The target was the outer membrane protein assembly factor BamE from Fulvivirga, or possibly one domain of it. The site combined helix, strand and loop residues, mixing acidic and basic side chains with small nonpolar patches.

Target sequence: MKYITLLILITLFSCNKSLDLPNVDEASWQSDSNGCNGNRFEQLQSIQTDKDLIKGLNQDEIIAVLGKPDQNELYKRNQKFFIYNITPTNCPNKEDESPRQYLSIRFNATGLAKEIIIYQE

Starting binder sequence: SWKRRLREIVLEILRRIFRAIDRMVSRIFRRLKKRVRARSGSKRLEKMLDRMERRVDYMLDYMYQRMERMAMRLIEAAQ

Co-folded model of the target and the binder:
């Protein structure tokens, strides 16, 4: 089966993207649910540095590196947003910080991350 | 129904093809931006590459959505 051999060779030569964000402490980010401990706020510059590595990841890959988002929003047909709270929001032992800061990741129609934005409310 | 299953399979294959193309394009732009950063450090060239990448991303997303709609119309017409 010559085509199976060619397929295997193509997969072997595929440039696999690392699911690791080298400038982000992924465990610290993921443990900071709702932004309650300040670990996400401390890493905003690191997120900007690794922004091009975040682009192109699908939803499962984003969850693997940044953890479950605090909010999932369906904004338009074929678009979805993951929202991460950067500053304390809905924390059991803390008042919400003002202004609230969020990391927003927009996914395109095929499910790949295309925009990574930090915004305030 | 078997037609709805066929539709789901066809659309999933289409989605995977466009994802592969999208990721390849993203790798190319990331490598180009890395080279511009290393050789010249020009922020103007980096911004131009970012604009080109966004335009290509928009075009790919548009083409995918058109092909998705065409595939759905063809499957419905085949009843």
């Amino acid at each position: 089966m010559k085509y199976i051999t060619l397929l295997i060779l193509i997969t072997l030569f595929s440039c696999n993207k690392s699911l690791d964000l080298p400038n982000v402490d992924e465990a610290s980010w993921q443990s900071d649910s709702n932004g309650c401990n300040g670990n996400r706020f401390e890493q905003l510059q690191s997120i900007q540095t690794d922004k091009d590595l975040i682009k192109g990841l699908n939803q499962d890959e984003i969850i693997a590196v940044l953890g479950k988002p605090d909010q999932n929003e369906l904004y338009k047909r074929n678009q979805k947003f993951f929202i991460y709270n950067i500053t304390p929001t809905n924390c059991p032992n803390k008042e919400d910080e003002s202004p609230r800061q969020y990391l927003s990741i927009r996914f395109n129609a095929t499910g790949l991350a295309k925009e990574i934005i930090i915004y305030q409310e | 129904s078997w037609k709805r299953r066929l539709r789901e399979i066809v659309l999933e294959i289409l989605r995977r093809i466009f994802r592969a193309i999208d990721r390849m394009v993203s790798r190319i732009f990331r490598r180009l931006k890395k080279r511009v950063r290393a050789r010249s450090g020009s922020k103007r060239l980096e911004k131009m590459l970012d604009r080109m990448e966004r335009r290509v991303d928009y075009m790919l997303d548009y083409m995918y959505q058109r092909m998705e709609r065409m595939a759905m119309r063809l499957i419905e017409a085949a009843q």

The binder was a 79-residue minibinder that met the site with two helices. All statements about structure and binding here rest on computation, not on experiment. Target residues are labelled as such; all others belong to the binder. Each design carried three edits, so explanations involving any single edit are inferences.

## Design 1

R30T, K33P and E68Q were applied to the starting design. Arg30 had rested on target Asp52 and Leu53, Lys33 had paired with that aspartate, and Glu68 had no steady partner. Predicted affinity fell sharply, and the binder could not be placed reliably. Proline probably disrupted the first helix, compounding the loss of two positive charges.

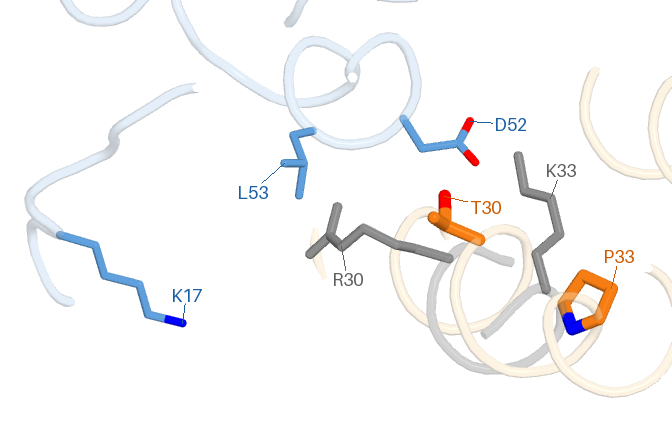
R30T and K33P near target Asp52 and Leu53, with old side chains gray, new ones orange and target residues blue. These views use one predicted model apiece and draw its polar contacts as dashes; the text counts only contacts that most of the models share.

## Design 2

D22E, R27H and Y64R replaced Asp22, which engaged target Asn108, Leu112 and Lys114; Arg27, which grazed target Cys15; and Tyr64, which covered target Ala109 and Thr110. The set was predicted to weaken binding. Glu22 hydrogen-bonded to target Asn108 and Thr110, but Arg64 scarcely reached the loop. Lost aromatic packing and two lost hydrogen bonds to the target backbone may explain the decline.

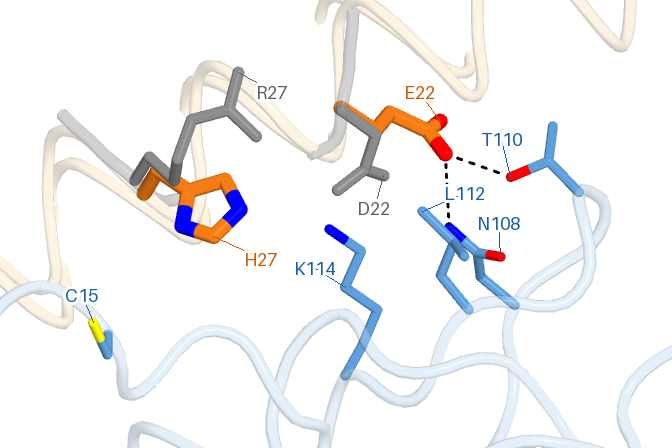
D22E and R27H with target Cys15, Asn108 and Lys114.

## Design 3

D22E recurred alongside R19Q and D50E. Arg19 had contacted target Thr110 and Leu112, while Asp50 had no lasting contact. Predicted affinity rose, making this the best design so far. Gln19 preserved the arginine's contacts, and both Glu22 and Arg15 gained hydrogen bonds to target Thr110. Glutamate's longer reach may have helped, although it had not sufficed in design 2.

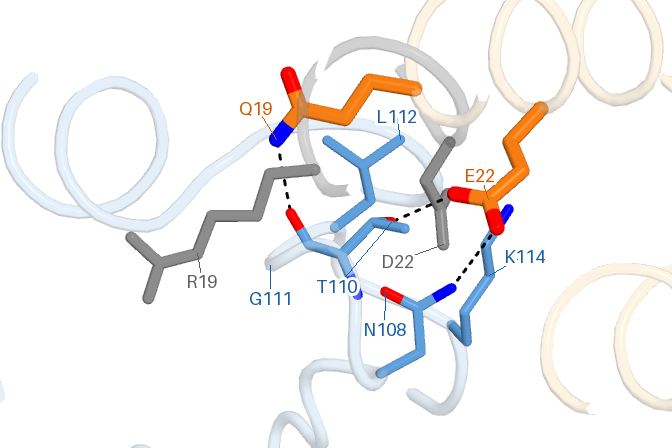
D22E and R19Q beside target Asn108, Thr110 and Leu112.

## Design 4

Q19H, R30Y and K33Y, made on design 3, altered side chains facing target Thr110, Leu112, Asp52 and Leu53. Binding was predicted to weaken greatly, and no dependable pose emerged. Rigid rings may have fitted poorly where flexible polar chains had been.

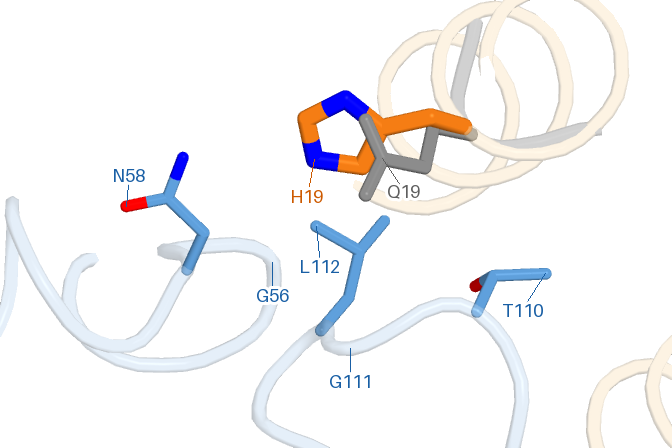
Q19H near target Thr110 and Leu112, overlaid on the earlier design's pose.

## Design 5

R15K, R23K and K33R exchanged basic residues that contacted target Thr110, Glu61 and Asp52, respectively. Predicted affinity fell. Both salt bridges survived, but Lys15 lacked arginine's hydrogen bond to the backbone of target Thr110, suggesting that charge alone was insufficient.

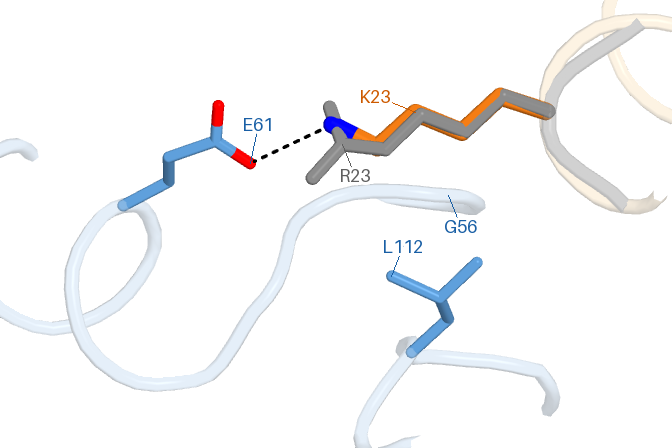
R23K near target Glu61 and Leu112, with the old binder overlaid on the new pose.

## Design 6

R15S, Q19E and R23S changed two hydrogen-bond partners of target Thr110 and the salt-bridge partner of target Glu61. A steep fall in predicted affinity followed, leaving the pose uncertain. The serines were probably too short, and glutamate could not donate glutamine's hydrogen bond.

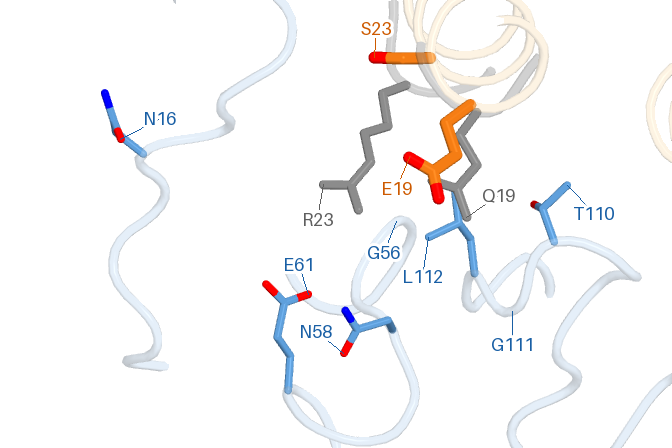
Q19E and R23S with target Glu61, Thr110 and Leu112.

## Design 7

The edits were E22M, S26T and Y58R. Glu22 had hydrogen-bonded to target Asn108 and Thr110, Ser26 had brushed target Lys55, and Tyr58 had no regular partner. Predicted affinity was essentially unchanged, and design 3 was retained. Met22 kept only the packing, a loss perhaps offset by Thr26, which lay against target Lys55 and hydrogen-bonded to target Lys114.

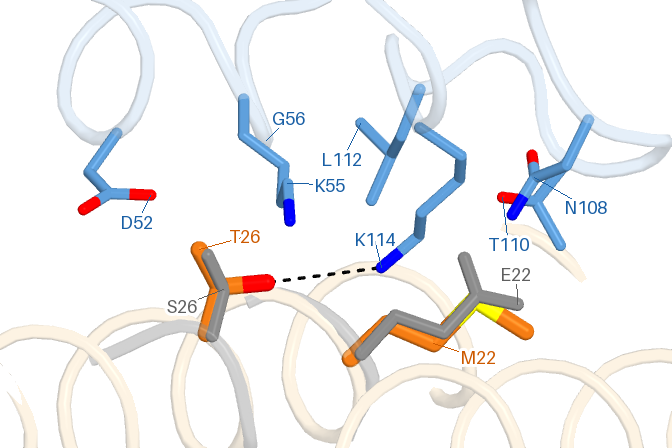
E22M and S26T among target Lys55, Asn108, Thr110 and Lys114.

## Design 8

I13Y, E22T and R30Y replaced the noncontacting Ile13, the hydrogen-bonding Glu22, and Arg30 over target Asp52 and Leu53. Together they were predicted to weaken binding markedly. Tyr30 kept arginine's packing partners, but Thr22 lost target Asn108 and Thr110, probably for lack of reach.

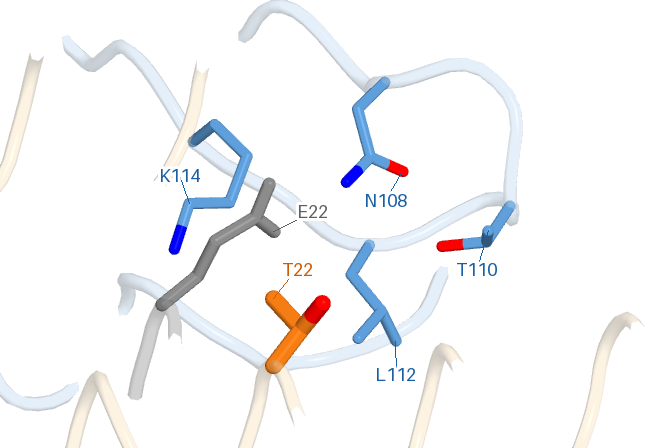
E22T beside target Asn108, Thr110, Leu112 and Lys114.

## Design 9

R23K, D57G and D61N affected salt bridges to target Glu61 and Lys114 and a hydrogen bond to target Ala109. Predicted affinity fell substantially. Lys23 and Asn61 retained their contacts, but Gly57 made none, and the pose shifted, with Arg30 losing its packing. Removing the acid, and possibly loosening the second helix with glycine, offered the likeliest explanation.

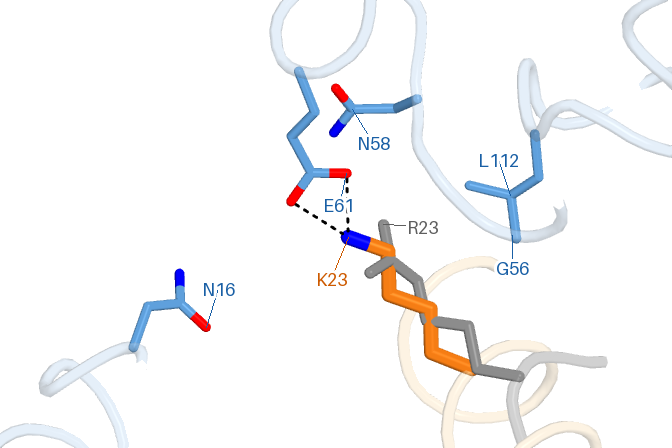
R23K near target Gly56, Glu61 and Leu112.

## Design 10

R15E, R30G and E53D replaced Arg15 at target Thr110, Arg30 at target Asp52 and Leu53, and Glu53, which paired with target Lys55. The result was a large predicted weakening. Glu15 lost the hydrogen bond, while Gly30 and Asp53 hardly touched the target. A new salt bridge from Glu50 to target Lys55 apparently could not compensate.

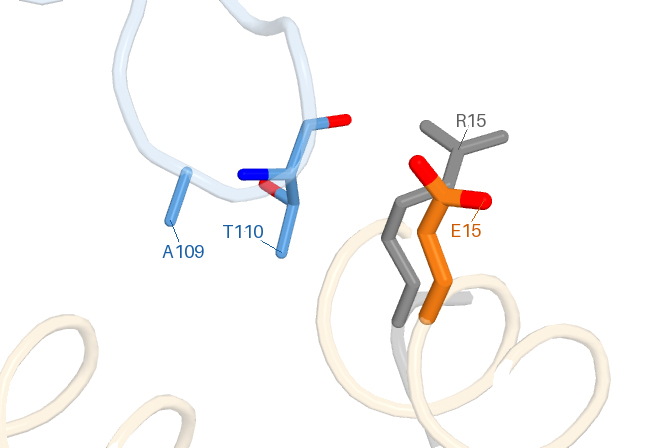
R15E beside target Ala109 and Thr110.

## Design 11

K34E, Y58R and A77Q changed residues without persistent target contacts. Predicted affinity stayed about level, and the edits were not kept. The replacements also made no steady contact, which probably explains the indifference.

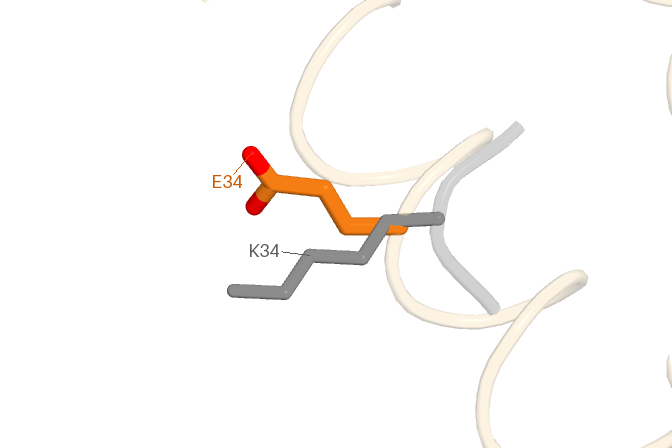
K34E, with no target residue close enough to draw.

## Design 12

R16E, R30H and Q65H altered the unengaged Arg16, Arg30 at target Asp52 and Leu53, and Gln65 against target Ala109. Binding was predicted to weaken. His30 kept its packing, but His65 only skimmed target Ala109, and Asp61 lost its hold on target Asn108 and Ala109. The second helix thus seemed less well seated.

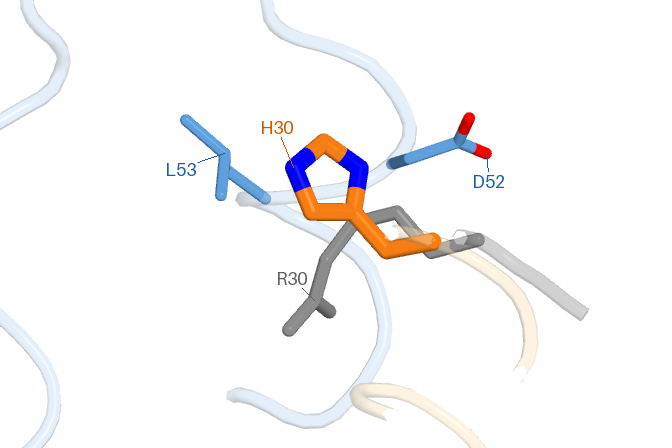
R30H beside target Asp52 and Leu53.

## Design 13

R30Y, K33H and Y64S removed two basic neighbours of target Asp52 and the ring covering target Ala109 and Thr110. Predicted affinity fell heavily, with no trustworthy placement of the binder. Disturbing two separate patches at once was a plausible cause.

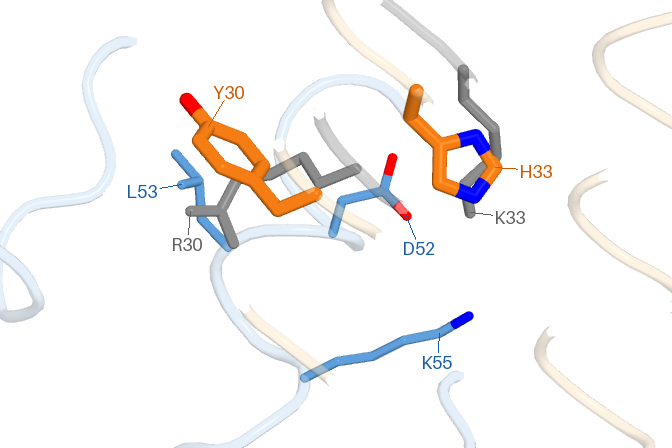
R30Y and K33H near target Asp52, Leu53 and Lys55.

## Design 14

E22R, S26T and Y64E changed Glu22 between target Asn108 and Lys114, Ser26 near target Lys55, and Tyr64 on the target loop. This combination was predicted to weaken binding severely and gave no reliable pose. Target Lys114 may have repelled Arg22, and glutamate lacked tyrosine's broad packing surface.

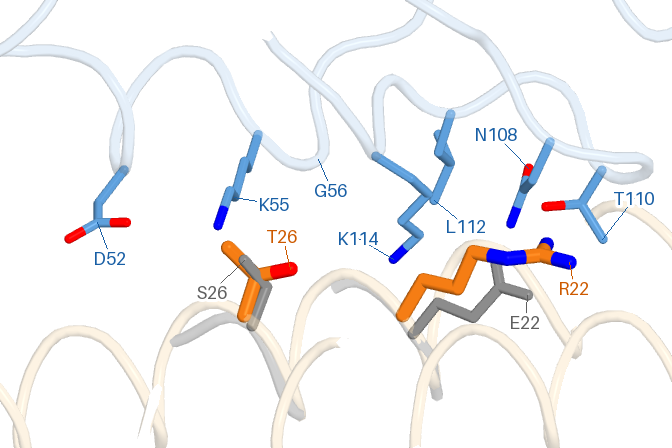
E22R and S26T near target Lys55 and Lys114, overlaid on the earlier design's pose.

## Design 15

R15V, E22R and D61E replaced residues that together hydrogen-bonded to target Asn108, Ala109 and Thr110. Predicted affinity fell far below that of design 3. The pose was too uncertain to assign contacts, but valine could not supply Arg15's hydrogen bond, and Arg22 again brought a probably unfavorable charge.

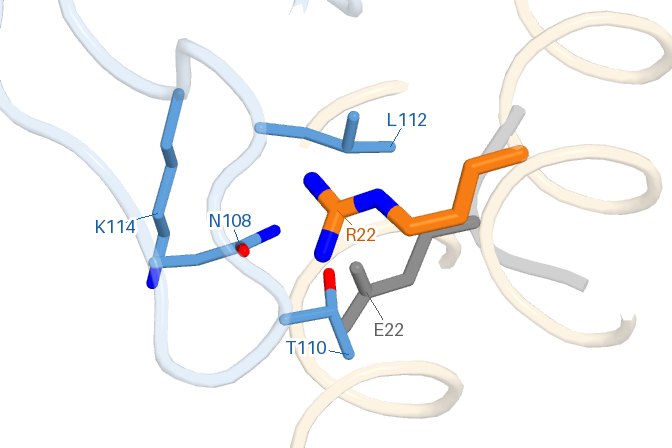
E22R with target Asn108, Thr110, Leu112 and Lys114.

## Design 16

S26T, D61E and Q65L modified Ser26 at the edge of target Lys55, Asp61 at target Asn108 and Ala109, and Gln65 on that alanine. The edits were predicted to strengthen binding, and this became the best design so far. Thr26 packed against target Lys55. Binder Glu61 kept the backbone hydrogen bond and joined Leu65 in packing against target Ala109.

Elsewhere, Glu22 and Asp57 gained salt bridges to target Lys114 and Lys55, respectively, and Arg30 hydrogen-bonded to the backbone of target Asp52. Added nonpolar surface may have seated both helices better, though no single edit could be credited.

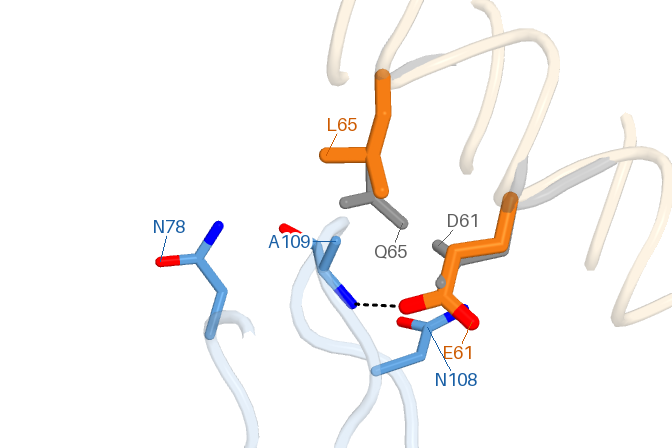
D61E and Q65L near target Asn108 and Ala109, with the old binder overlaid on the new pose.

## Design 17

R4D, K34E and L74M, made on design 16, involved no residue in steady contact with the target. Predicted affinity showed no clear change, so design 16 stood. The new residues remained unengaged. Arg30 and Asp57 lost their recently gained bonds, suggesting that those two were dispensable.

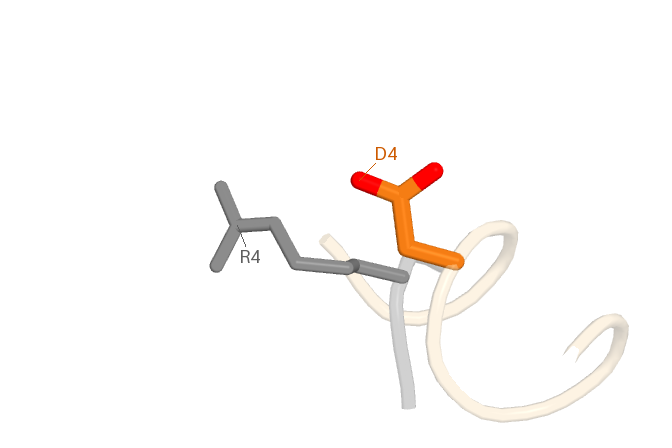
R4D, with no target residue near enough to show.

## Design 18

A20M, R23A and R27Y replaced Ala20 against target Thr11, Arg23 at target Glu61 and Leu112, and the noncontacting Arg27. Predicted affinity fell. Met20 still met target Thr11, but Ala23 provided neither the salt bridge nor the packing, the probable source of the loss.

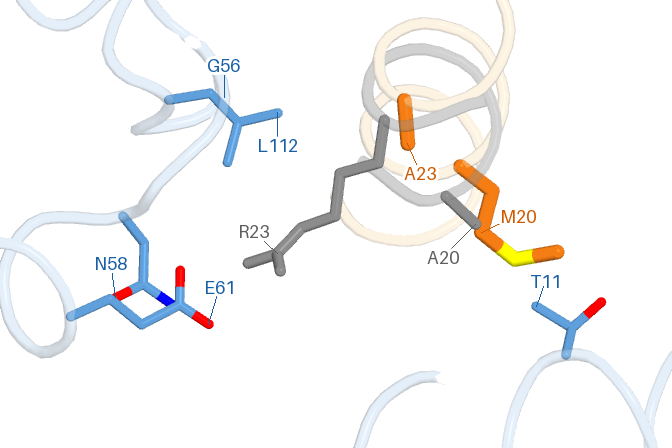
R23A and A20M with target Thr11, Glu61 and Leu112.

## Design 19

R7K, A20I and T26V changed the unengaged Arg7 and the residues resting on target Thr11 and Lys55. Predicted binding held roughly steady, and the edits were not adopted. Ile20 and Val26 kept the same partners, implying that the hydroxyl of Thr26 mattered little.

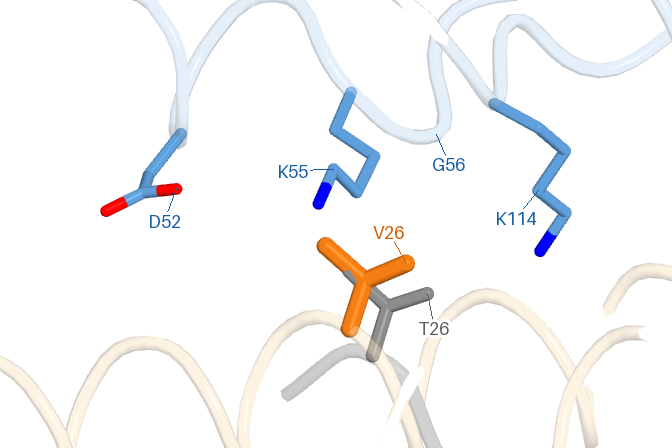
T26V near target Lys55 and Lys114.

## The final design

Design 16 was the best overall, with predicted affinity far above that of the start. It carried R19Q, D22E, S26T, D50E, D61E and Q65L.

Final binder sequence: SWKRRLREIVLEILRRIFQAIERMVTRIFRRLKKRVRARSGSKRLEKMLERMERRVDYMLEYMYLRMERMAMRLIEAAQ

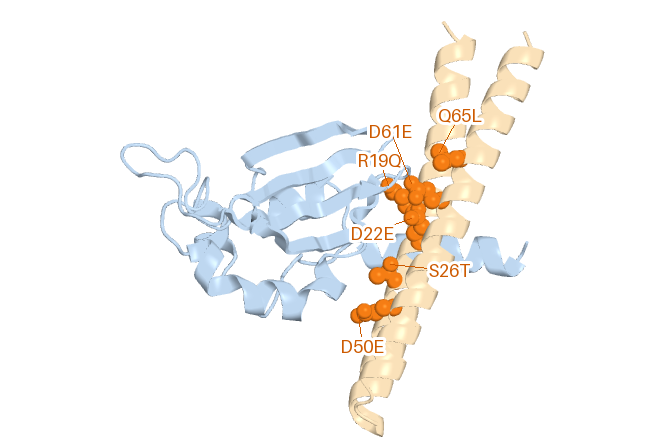
The final complex, with the target pale blue, the binder pale orange and side chains differing from the start as orange spheres.

The predictions favored a binder that surrounded target Asn108, Ala109 and Thr110 with hydrogen bonds and packing. Arg15 and Gln19 supplied donors, glutamates at binder positions 22 and 61 supplied acceptors, and Tyr64 and Leu65 provided nonpolar cover. Complementary charges were favored around this patch: Arg23 for target Glu61; Arg30, Lys33 and Arg37 around target Asp52; and Glu53 and Asp57 toward target Lys55 and Lys114. A small branched residue suited position 26, and position 20 tolerated isoleucine.

The predictions disfavored proline or glycine at helical contact positions, arginine at position 22, and shortening of the long contacting side chains. Every design that replaced Arg15, Arg23, Arg30, Lys33 or Tyr64 lost predicted affinity, although none of these edits was tested alone. Designs that changed only noncontacting residues made little predicted difference.